# A minibinder on the helical face of FlbD

A tyrosine stands out near one end of a helical stretch of the flagellar protein FlbD from Microbacteriaceae. From there the binding site runs back across leucines and alanines to a cluster of aspartates. All structures and binding effects described here were computed, and none was measured.

Target sequence: MISVTRLNGQRFAVNQDLIEQVREIPDTTLVLVDGTTYNITETYDQVSDLIDLAHARVLAAAYNLRAGTAEVIHTETTVAPGAPIRKGGLL

Starting binder, 70 residues: SLSPAEQTFLQIAKLLIRVLKRRLPHISPGKVQEFFNRLARIFADNLHRSMNDIFEMMKAELERFIAENQ

Predicted complex (target, then binder):
Amino acid sequence: MISVTRLNGQRFAVNQDLIEQVREIPDTTLVLVDGTTYNITETYDQVSDLIDLAHARVLAAAYNLRAGTAEVIHTETTVAPGAPIRKGGLL
Amino acid sequence: SLSPAEQTFLQIAKLLIRVLKRRLPHISPGKVQEFFNRLARIFADNLHRSMNDIFEMMKAELERFIAENQ
């Protein structure tokens, strides 16, 4: 869920996985997969940030559900701090 | 090979770097590398914590790094 603001200042939550499009006309409009639309005060870039952060939180939560049976975090290979590392998921 | 925890960390870090670049569109590759290194330190120092806790620490670091480099 992401929290966004209607044009009248009222906040509401929307399931980011149901957002099909984000449009600027000139206000930001969320278009959901069922055709529902919301006009919000957040910018296109702010919505993009909220969606990326929500996705990252889902990844962390999904890992914790799996790890609860195995406790694998502290037994895995550690990424070395301060070493030059290429961005993009390669160590 | 990467562990499941390391793979999850890298997926999260990739998303946070997308946010970083959106907030700071002219940020240098060297500054992006510095940010990634700070995230890797958080992960390495907190392996005893849940991934949810590690994510919140990484998110807090993102906001701090943006503020420092605006």

The starting binder had three helices. Helix 1 lay along the site from the target's Tyr63 to its Asp45, Asp49 and Asp52, while helix 3 met the target between Leu53 and Asn64. At each step, a script edited the best design so far, and the variant was compared with that design. Edits always refer to binder positions.

## Helix 1 and the loop before helix 3

Step 1 combined p.Leu10Val, p.Arg18Glu and p.Lys21Val. Binder Arg18 had formed a salt bridge with target Asp52, Leu10 had grazed target Leu91, and Lys21 had no stable partner. With these edits, the predicted hold of the binder on the target loosened. The pose moved, Glu18 only brushed Asp52, and neither valine made a lasting contact. Placing a negative charge beside an aspartate was the likeliest cause, though the edits were not separated.

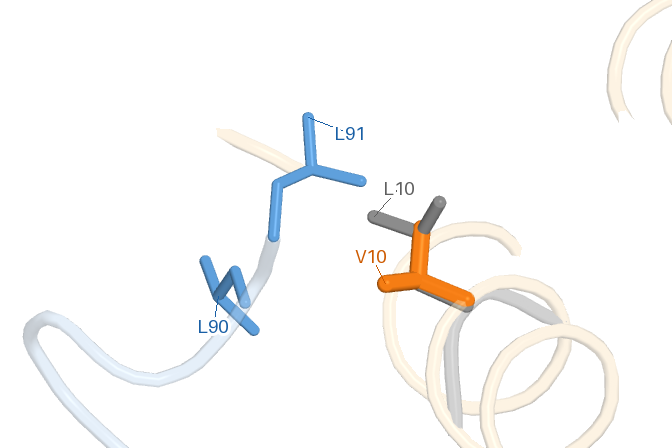
The p.Leu10Val edit near target Leu90 and Leu91 in an overlay of both designs, with the old side chain gray, the new one orange and target residues blue. Here and below, any dashes link polar atoms that lie close in one sampled model; a bond that most other predictions lack is treated as absent in the text.

Step 2 made p.Leu15Phe, at a leucine that had rested against target Asp52, His55 and Ala56. Predicted binding under this edit was impaired. The phenylalanine kept those partners and reached target Leu59, while the binder shifted and its Arg18 pressed closer against Asp52. The rigid ring may have been too bulky for the space between the helices, despite the added contact.

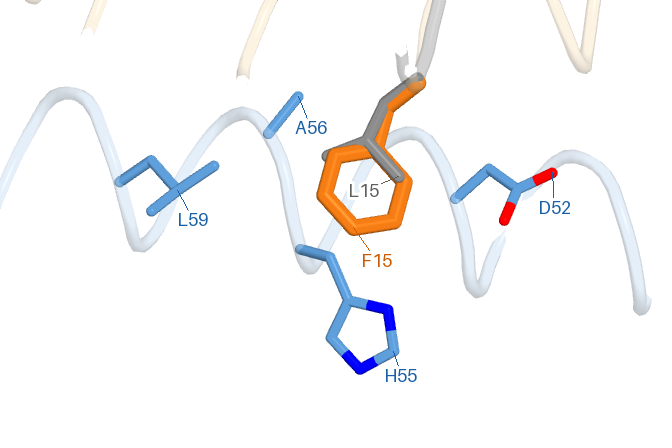
Overlay of p.Leu15Phe beside target Asp52, His55, Ala56 and Leu59.

Step 3 introduced p.Ser50Asp in the loop before helix 3, where the serine had lightly touched target Asn64 and Ile73. The variant showed essentially unchanged predicted binding and was not kept. In a shifted pose, the aspartate lay against Asn64 and hydrogen-bonded to it. Such a bond may gain little over the bonds both groups would otherwise make with water.

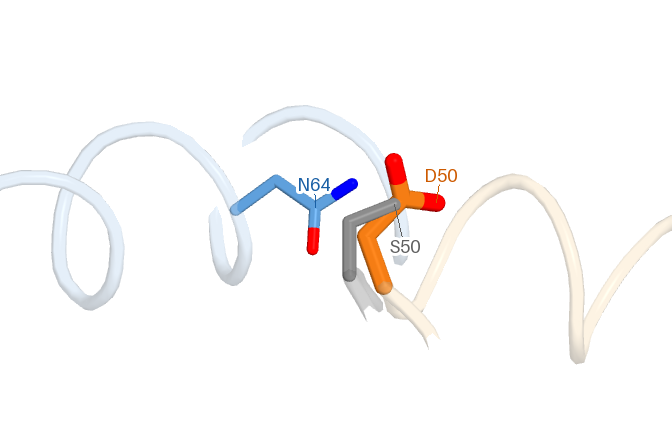
The p.Ser50Asp edit next to target Asn64.

## The nonpolar stretch from Ala56 to Tyr63

Step 4 paired p.Met51Arg with p.Phe55His. Binder Met51 had sat against target Ala60, Tyr63 and Ile73, with a backbone hydrogen bond to Asn64, and Phe55 had covered target Ala56, Arg57 and Ala60. The computed consequence was greatly weakened binding. The variant could not be placed reliably on the target. Both edits brought polar groups to a largely nonpolar surface, where shedding their water would probably be costly.

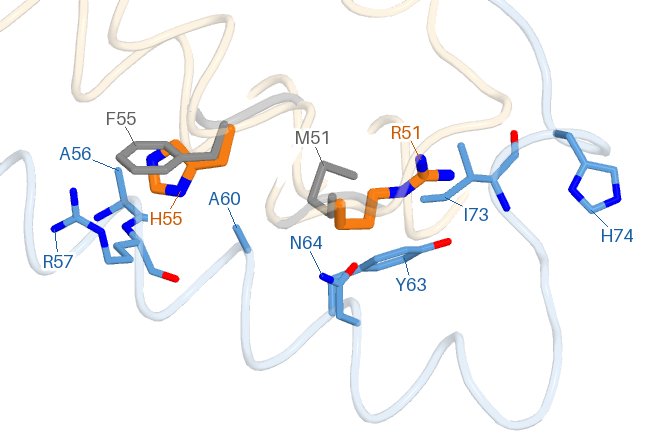
Overlay of p.Met51Arg and p.Phe55His, with target Ala56, Arg57, Ala60, Tyr63 and Asn64 among the residues drawn.

Step 5 tried p.Leu15Met and p.Lys21Asn. Binder Leu15 had contacted target Asp52, His55 and Ala56, whereas Lys21 had no regular partner. Against the best design so far, the variant was at a large disadvantage in predicted binding. No dependable pose emerged. Together with step 2, this suggested that leucine's compact, branched shape suited position 15, although asparagine, a poor helix former, could also have unsettled helix 1.

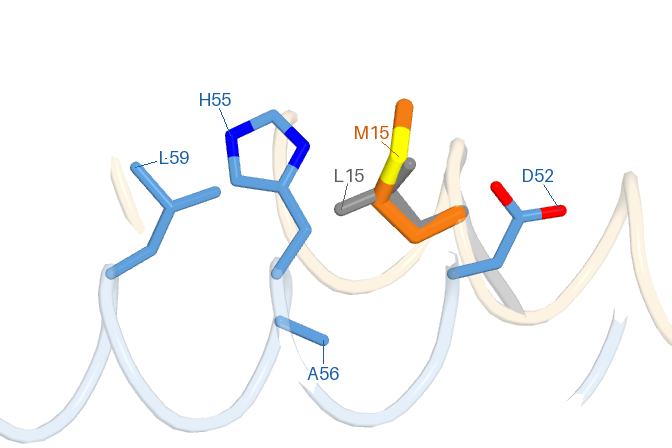
Overlay of p.Leu15Met near target Asp52, His55, Ala56 and Leu59.

Step 6 brought in p.Ala5Leu and p.Gln33Tyr. Binder Ala5 had leaned on target Tyr63, and Gln33 in helix 2 had no consistent contact. With these edits, the binder was predicted to hold the target less firmly. Leu5 still met Tyr63, Tyr33 found no partner, and the pose changed. The larger leucine may have nudged the start of helix 1 out of place, but the edit at position 33 could also have contributed.

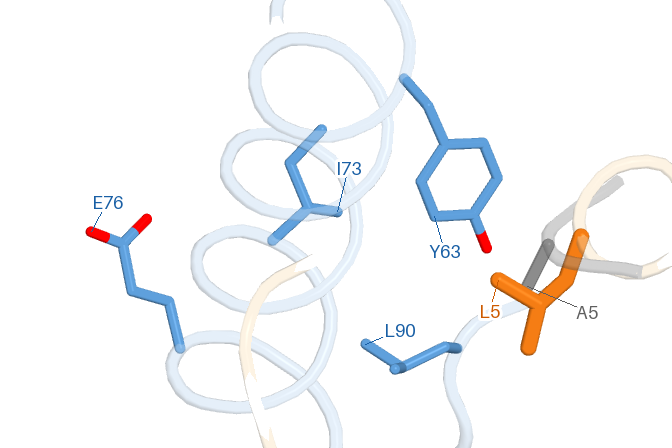
The p.Ala5Leu edit with target Tyr63, Ile73, Glu76 and Leu90.

Step 7 tested p.Phe55Leu alone, replacing the ring that had covered target Ala56, Arg57 and Ala60. The modelled hold on the target loosened. Leucine touched the same residues, but the binder moved: its Asn52 came against target Ala60, and its Glu56 lost the salt bridge to target Arg57. The broad ring probably filled the space above the small alanines better and kept helix 3 aligned for that charge pair.

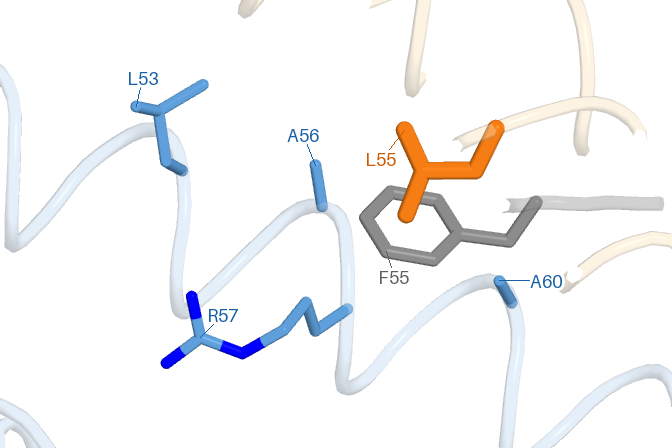
The p.Phe55Leu edit facing target Leu53, Ala56, Arg57 and Ala60.

## The Tyr63 end and the flanks of the site

Step 8 grouped p.Ala5Arg, p.Arg18Leu and p.Leu62Glu. Binder Ala5 had touched target Tyr63, Arg18 had paired with target Asp52, and Leu62 had skimmed target Leu53. Predicted binding under these edits was severely impaired. The variant had no trustworthy pose. Losing the salt bridge was a plausible factor, as in step 1, and a glutamate in place of Leu62 may also have disturbed the binder's own packing.

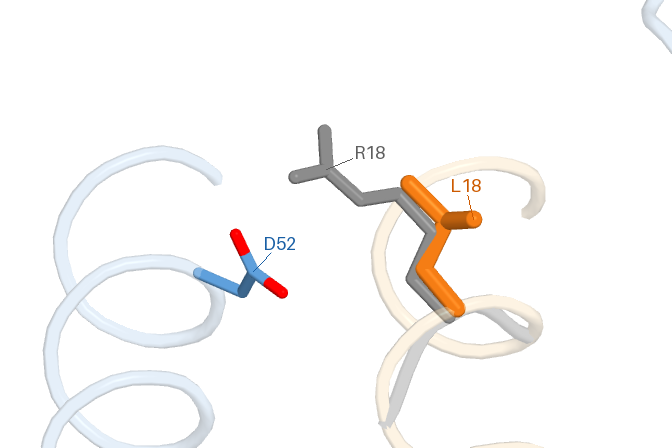
Overlay of p.Arg18Leu opposite target Asp52.

Step 9 made p.Asn37Tyr and p.Leu47Ala. Binder Asn37 had no stable target contact, and Leu47, in a loop, had only grazed target Ile73 and His74. The variant showed sharply reduced predicted binding. Its position on the target was uncertain, and such faint original contacts did not explain the loss. Leu47 may have helped to support the loop leading into helix 3.

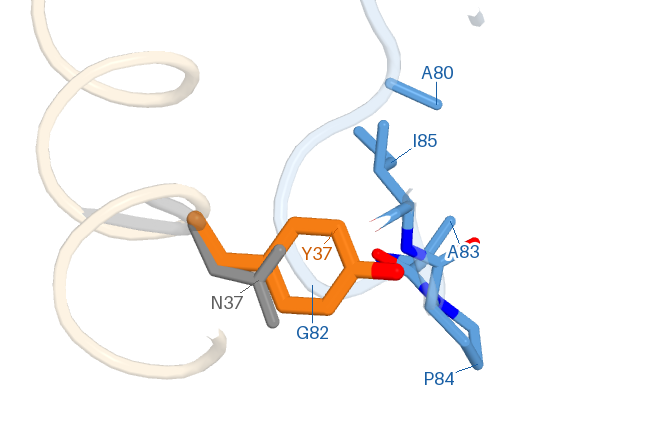
Overlay of p.Asn37Tyr near target Ala80, Gly82, Ala83, Pro84 and Ile85.

Step 10 joined p.Ala5Val to p.Phe55Leu. The alanine had met target Tyr63, and the phenylalanine target Ala56, Arg57 and Ala60. The predicted consequence was weakened binding. Both new residues kept those partners in a displaced pose, and binder Arg18, Gln33 and Asn52 gained packing with target Asp52, Lys87 and Ala60, respectively. As in step 7, binder Glu56 lost its salt bridge to target Arg57, so p.Phe55Leu could account for the result without any effect from the valine.

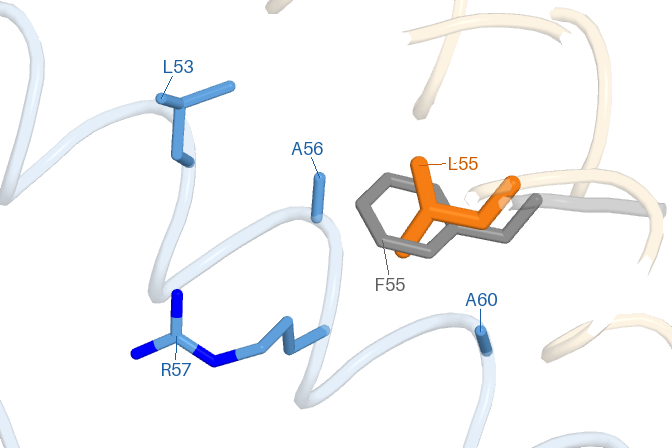
The p.Phe55Leu edit beside target Leu53, Ala56, Arg57 and Ala60.

Step 11 changed the start of helix 1 with p.Pro4Asn and p.Glu6Ile. Binder Pro4 had brushed target Tyr63, and Glu6 had been in faint contact with target Glu76, Thr78 and Val79. In predicted binding, the advantage went to the best design so far. Asn4 still only brushed Tyr63 and Ile6 had no steady partner, although the shifted pose gave binder Ser1 a backbone hydrogen bond with Tyr63. The contacts offered little explanation. Proline and glutamate both suit the first turn of a helix, so some local stability may have been lost.

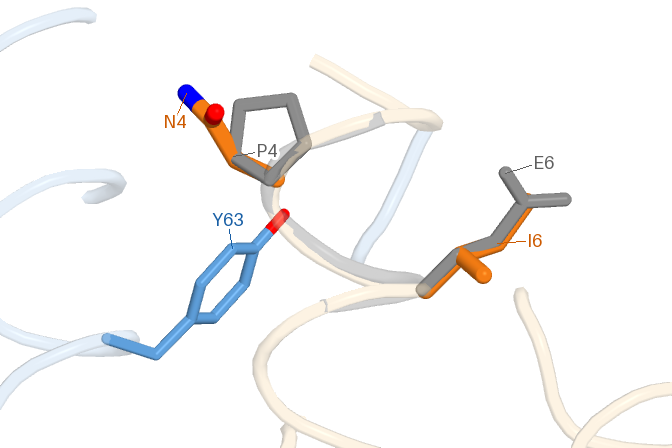
Overlay of p.Pro4Asn and p.Glu6Ile near target Tyr63.

## The aspartate cluster and helix 2

Step 12 made p.Arg22His. This binder arginine had lain along target Asp45 and Ser48 and formed salt bridges with Asp49 and Asp52. With the edit, the binder was predicted to hold the target far less firmly. No reliable pose remained. Histidine is shorter and mostly uncharged at neutral pH, so it probably could neither span the aspartates nor balance their charge.

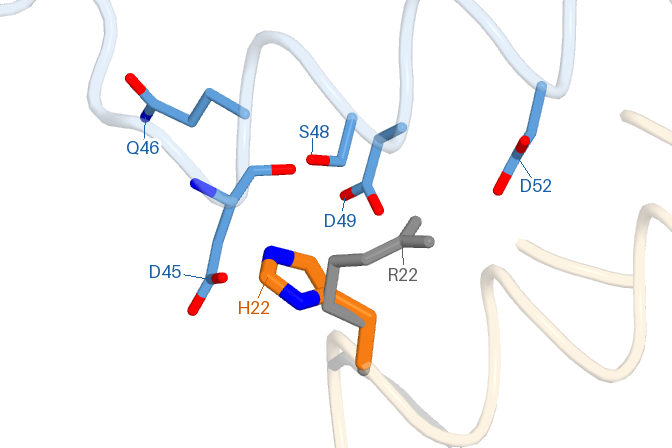
Overlay of p.Arg22His among target Asp45, Ser48, Asp49 and Asp52.

Step 13 introduced p.Arg41Met in helix 2, where the arginine had no lasting contact with the target. The predicted hold was about the same, and the edit was not carried forward. Methionine made no lasting contact either. This arginine, unlike binder Arg22, appeared to be dispensable because it had no acidic partner on the target.

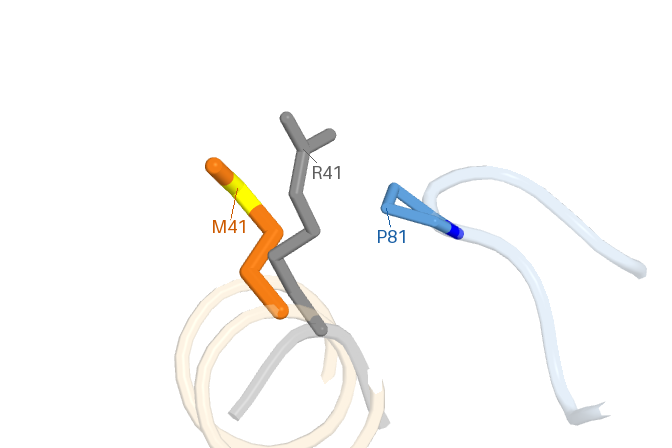
The p.Arg41Met edit near target Pro81.

Step 14 combined p.Gln11Asn, p.Arg22Tyr and p.Ala44Ser. Binder Gln11 had touched target Leu59, Arg22 had engaged the aspartate cluster, and Ala44 had rested on target Pro81. Computed binding under these edits was heavily impaired. The variant could not be positioned with confidence. Given step 12, removing the positive charge at position 22 was probably enough, leaving the effects of the other edits unknown.

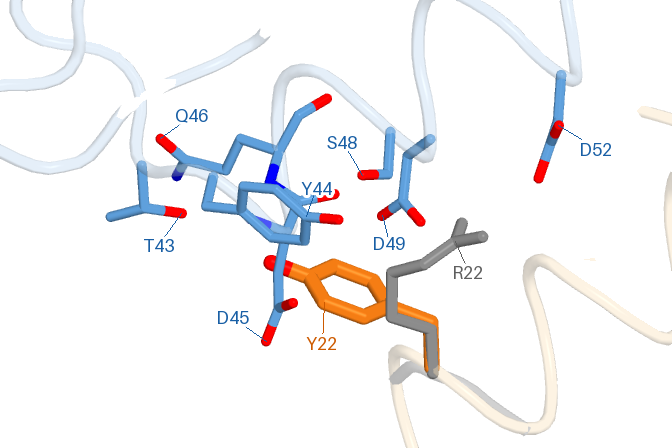
Overlay of p.Arg22Tyr, with target Asp45, Ser48, Asp49 and Asp52 among the residues drawn.

Step 15 applied p.Pro4Glu, p.Val19Ile and p.Ser50Asp. Binder Val19 had sat against target Asp49 and Leu53, while Pro4 had grazed target Tyr63 and Ser50 had grazed target Asn64 and Ile73. The variant showed improved predicted binding and became the best design so far, with all three edits carried forward. Glu4 now lay against Tyr63, Asp50 against Asn64, and Ile19 extended its contact to target Asp52. Isoleucine's extra carbon may have filled a small gap. Since p.Ser50Asp alone had been neutral, the gain more likely involved position 4, position 19 or the combination.

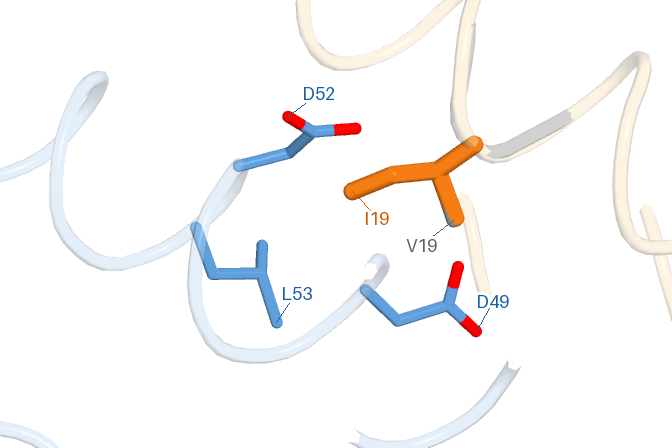
Overlay of p.Val19Ile against target Asp49, Asp52 and Leu53.

## Around Asn64 and along helix 1

Step 16 paired p.Thr8Val with p.Asn52Glu. In the best design so far, binder Thr8 had contacted target Leu59 and Tyr63, and binder Asn52 had hydrogen-bonded to the backbone of target Ala61. The predicted consequence was strengthened binding, and both edits were kept. The pose adjusted, Val8 retained the threonine's partners, and Glu52 lay across target Ala60, Ala61 and Asn64, with a hydrogen bond to Asn64. Valine swapped a hydroxyl for a methyl beside nonpolar groups, while glutamate offered a longer stem for packing. Either or both could have helped.

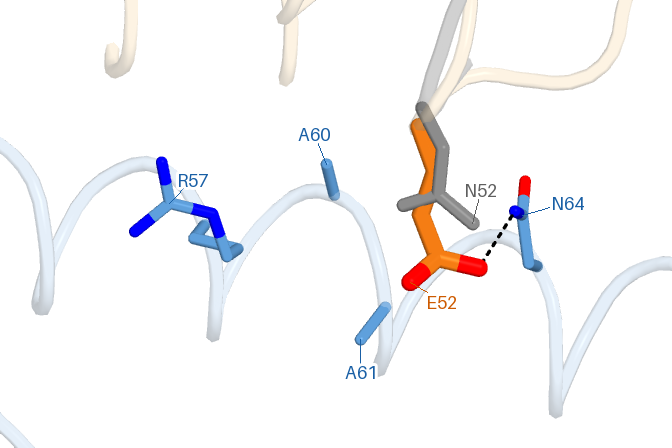
The p.Asn52Glu edit with target Arg57, Ala60, Ala61 and Asn64.

Step 17 tried p.Gln11Lys and p.His48Ala. Binder Gln11 had rested on target Leu59, and His48, in a loop, had no regular partner. In predicted binding, the best design so far came out ahead. Lys11 still touched Leu59 and Ala48 just brushed target Leu90, so the contacts did not explain the loss. A charge beside the leucine or a less stable loop might have been responsible.

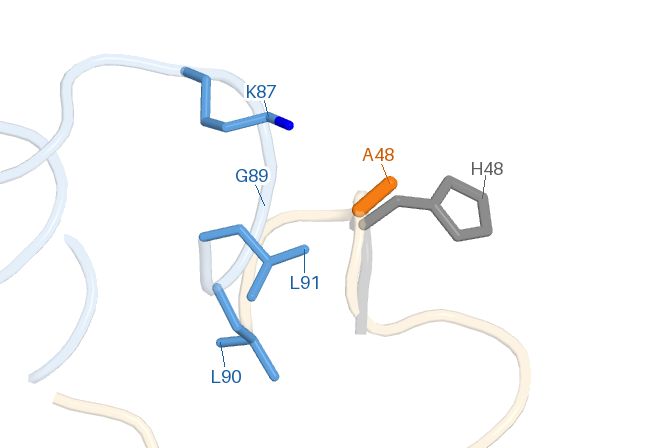
The p.His48Ala edit near target Lys87, Gly89, Leu90 and Leu91.

Step 18 made p.Ile17Glu. This binder isoleucine had touched target Lys87 in the starting design but by now had no steady contact. With the edit, the binder was predicted to hold the target more firmly, and the variant became the best design so far. Glu17 had no steady contact either, so the benefit was presumably indirect. Glutamate favors helices and might have paired with the binder's own Lys21, a turn away.

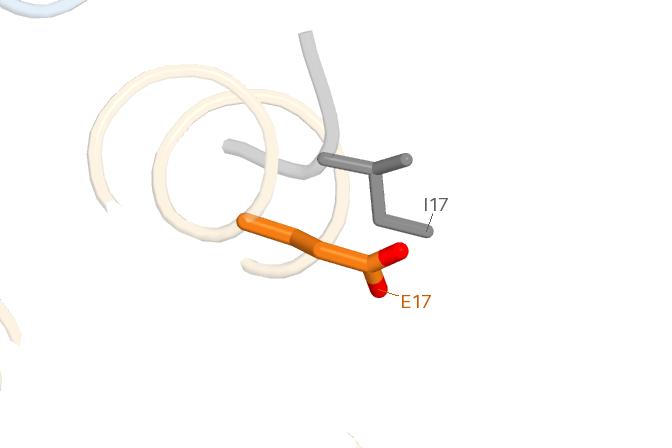
The p.Ile17Glu edit, with no target residue close enough to be drawn.

Step 19 grouped p.Ser3Tyr, p.Ala5Ile and p.Ile19Lys. Binder Ser3 no longer had a stable partner, Ala5 had touched target Tyr63, and Ile19 had nestled against target Asp49, Asp52 and Leu53. With these edits, the predicted hold loosened drastically. No credible pose was found. Despite the nearby aspartates, lysine may have been a poor match for a spot that included Leu53 and had accommodated valine and isoleucine. The bulkier residues at positions 3 and 5 could also have contributed.

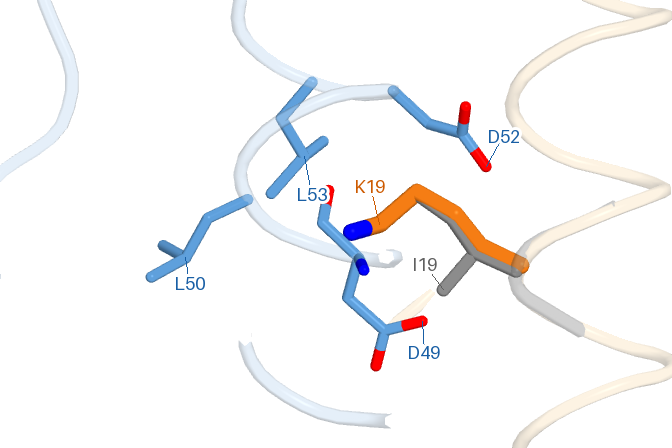
Overlay of p.Ile19Lys near target Asp49, Leu50, Asp52 and Leu53.

## The whole interface

The best design overall came from step 18 and carried p.Pro4Glu, p.Thr8Val, p.Ile17Glu, p.Val19Ile, p.Ser50Asp and p.Asn52Glu. Its predicted binding was far better than that of the starting design, and its interface was modelled with confidence.

Final sequence: SLSEAEQVFLQIAKLLERILKRRLPHISPGKVQEFFNRLARIFADNLHRDMEDIFEMMKAELERFIAENQ

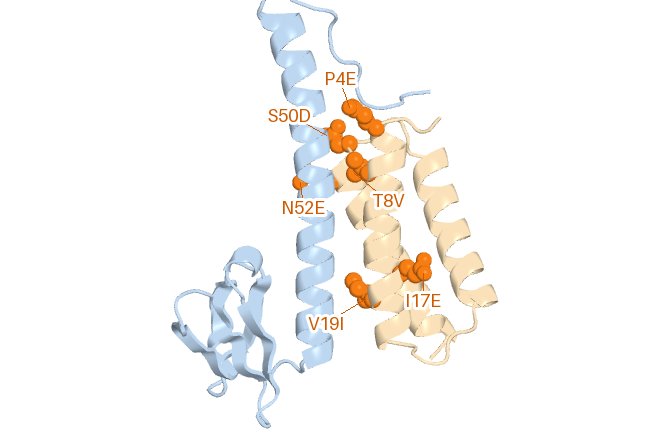
The final complex, with the target pale blue, the binder pale orange and the side chains that differ from the start shown as orange spheres.

## What the site wants from a binder

At the acidic end, the predictions favored arginines at binder positions 18, 22 and 23, facing target Asp49 and Asp52. The evidence was clearest for Arg22. Arg18 was only replaced alongside other edits, and Arg23 was never varied.

Along target Leu53 to Tyr63, they favored closely fitting nonpolar side chains: the binder's Val8, Ile12, Leu15, Ile19, Met51 and Phe55, with Gln11 at the edge. Single edits supported leucine over phenylalanine at position 15 and the reverse at 55. Every variant that enlarged Ala5 fared worse, though always with other edits present.

At the rim, the favored design placed binder Asp50 and Glu52 against target Asn64, paired binder Glu56 with target Arg57, and carried a glutamate at position 17, away from the target. The predictions argued against removing positive charge opposite the aspartates, putting polar or charged groups into the nonpolar stretch, and assuming that an added contact is a gain or that a residue with little target contact is free to change.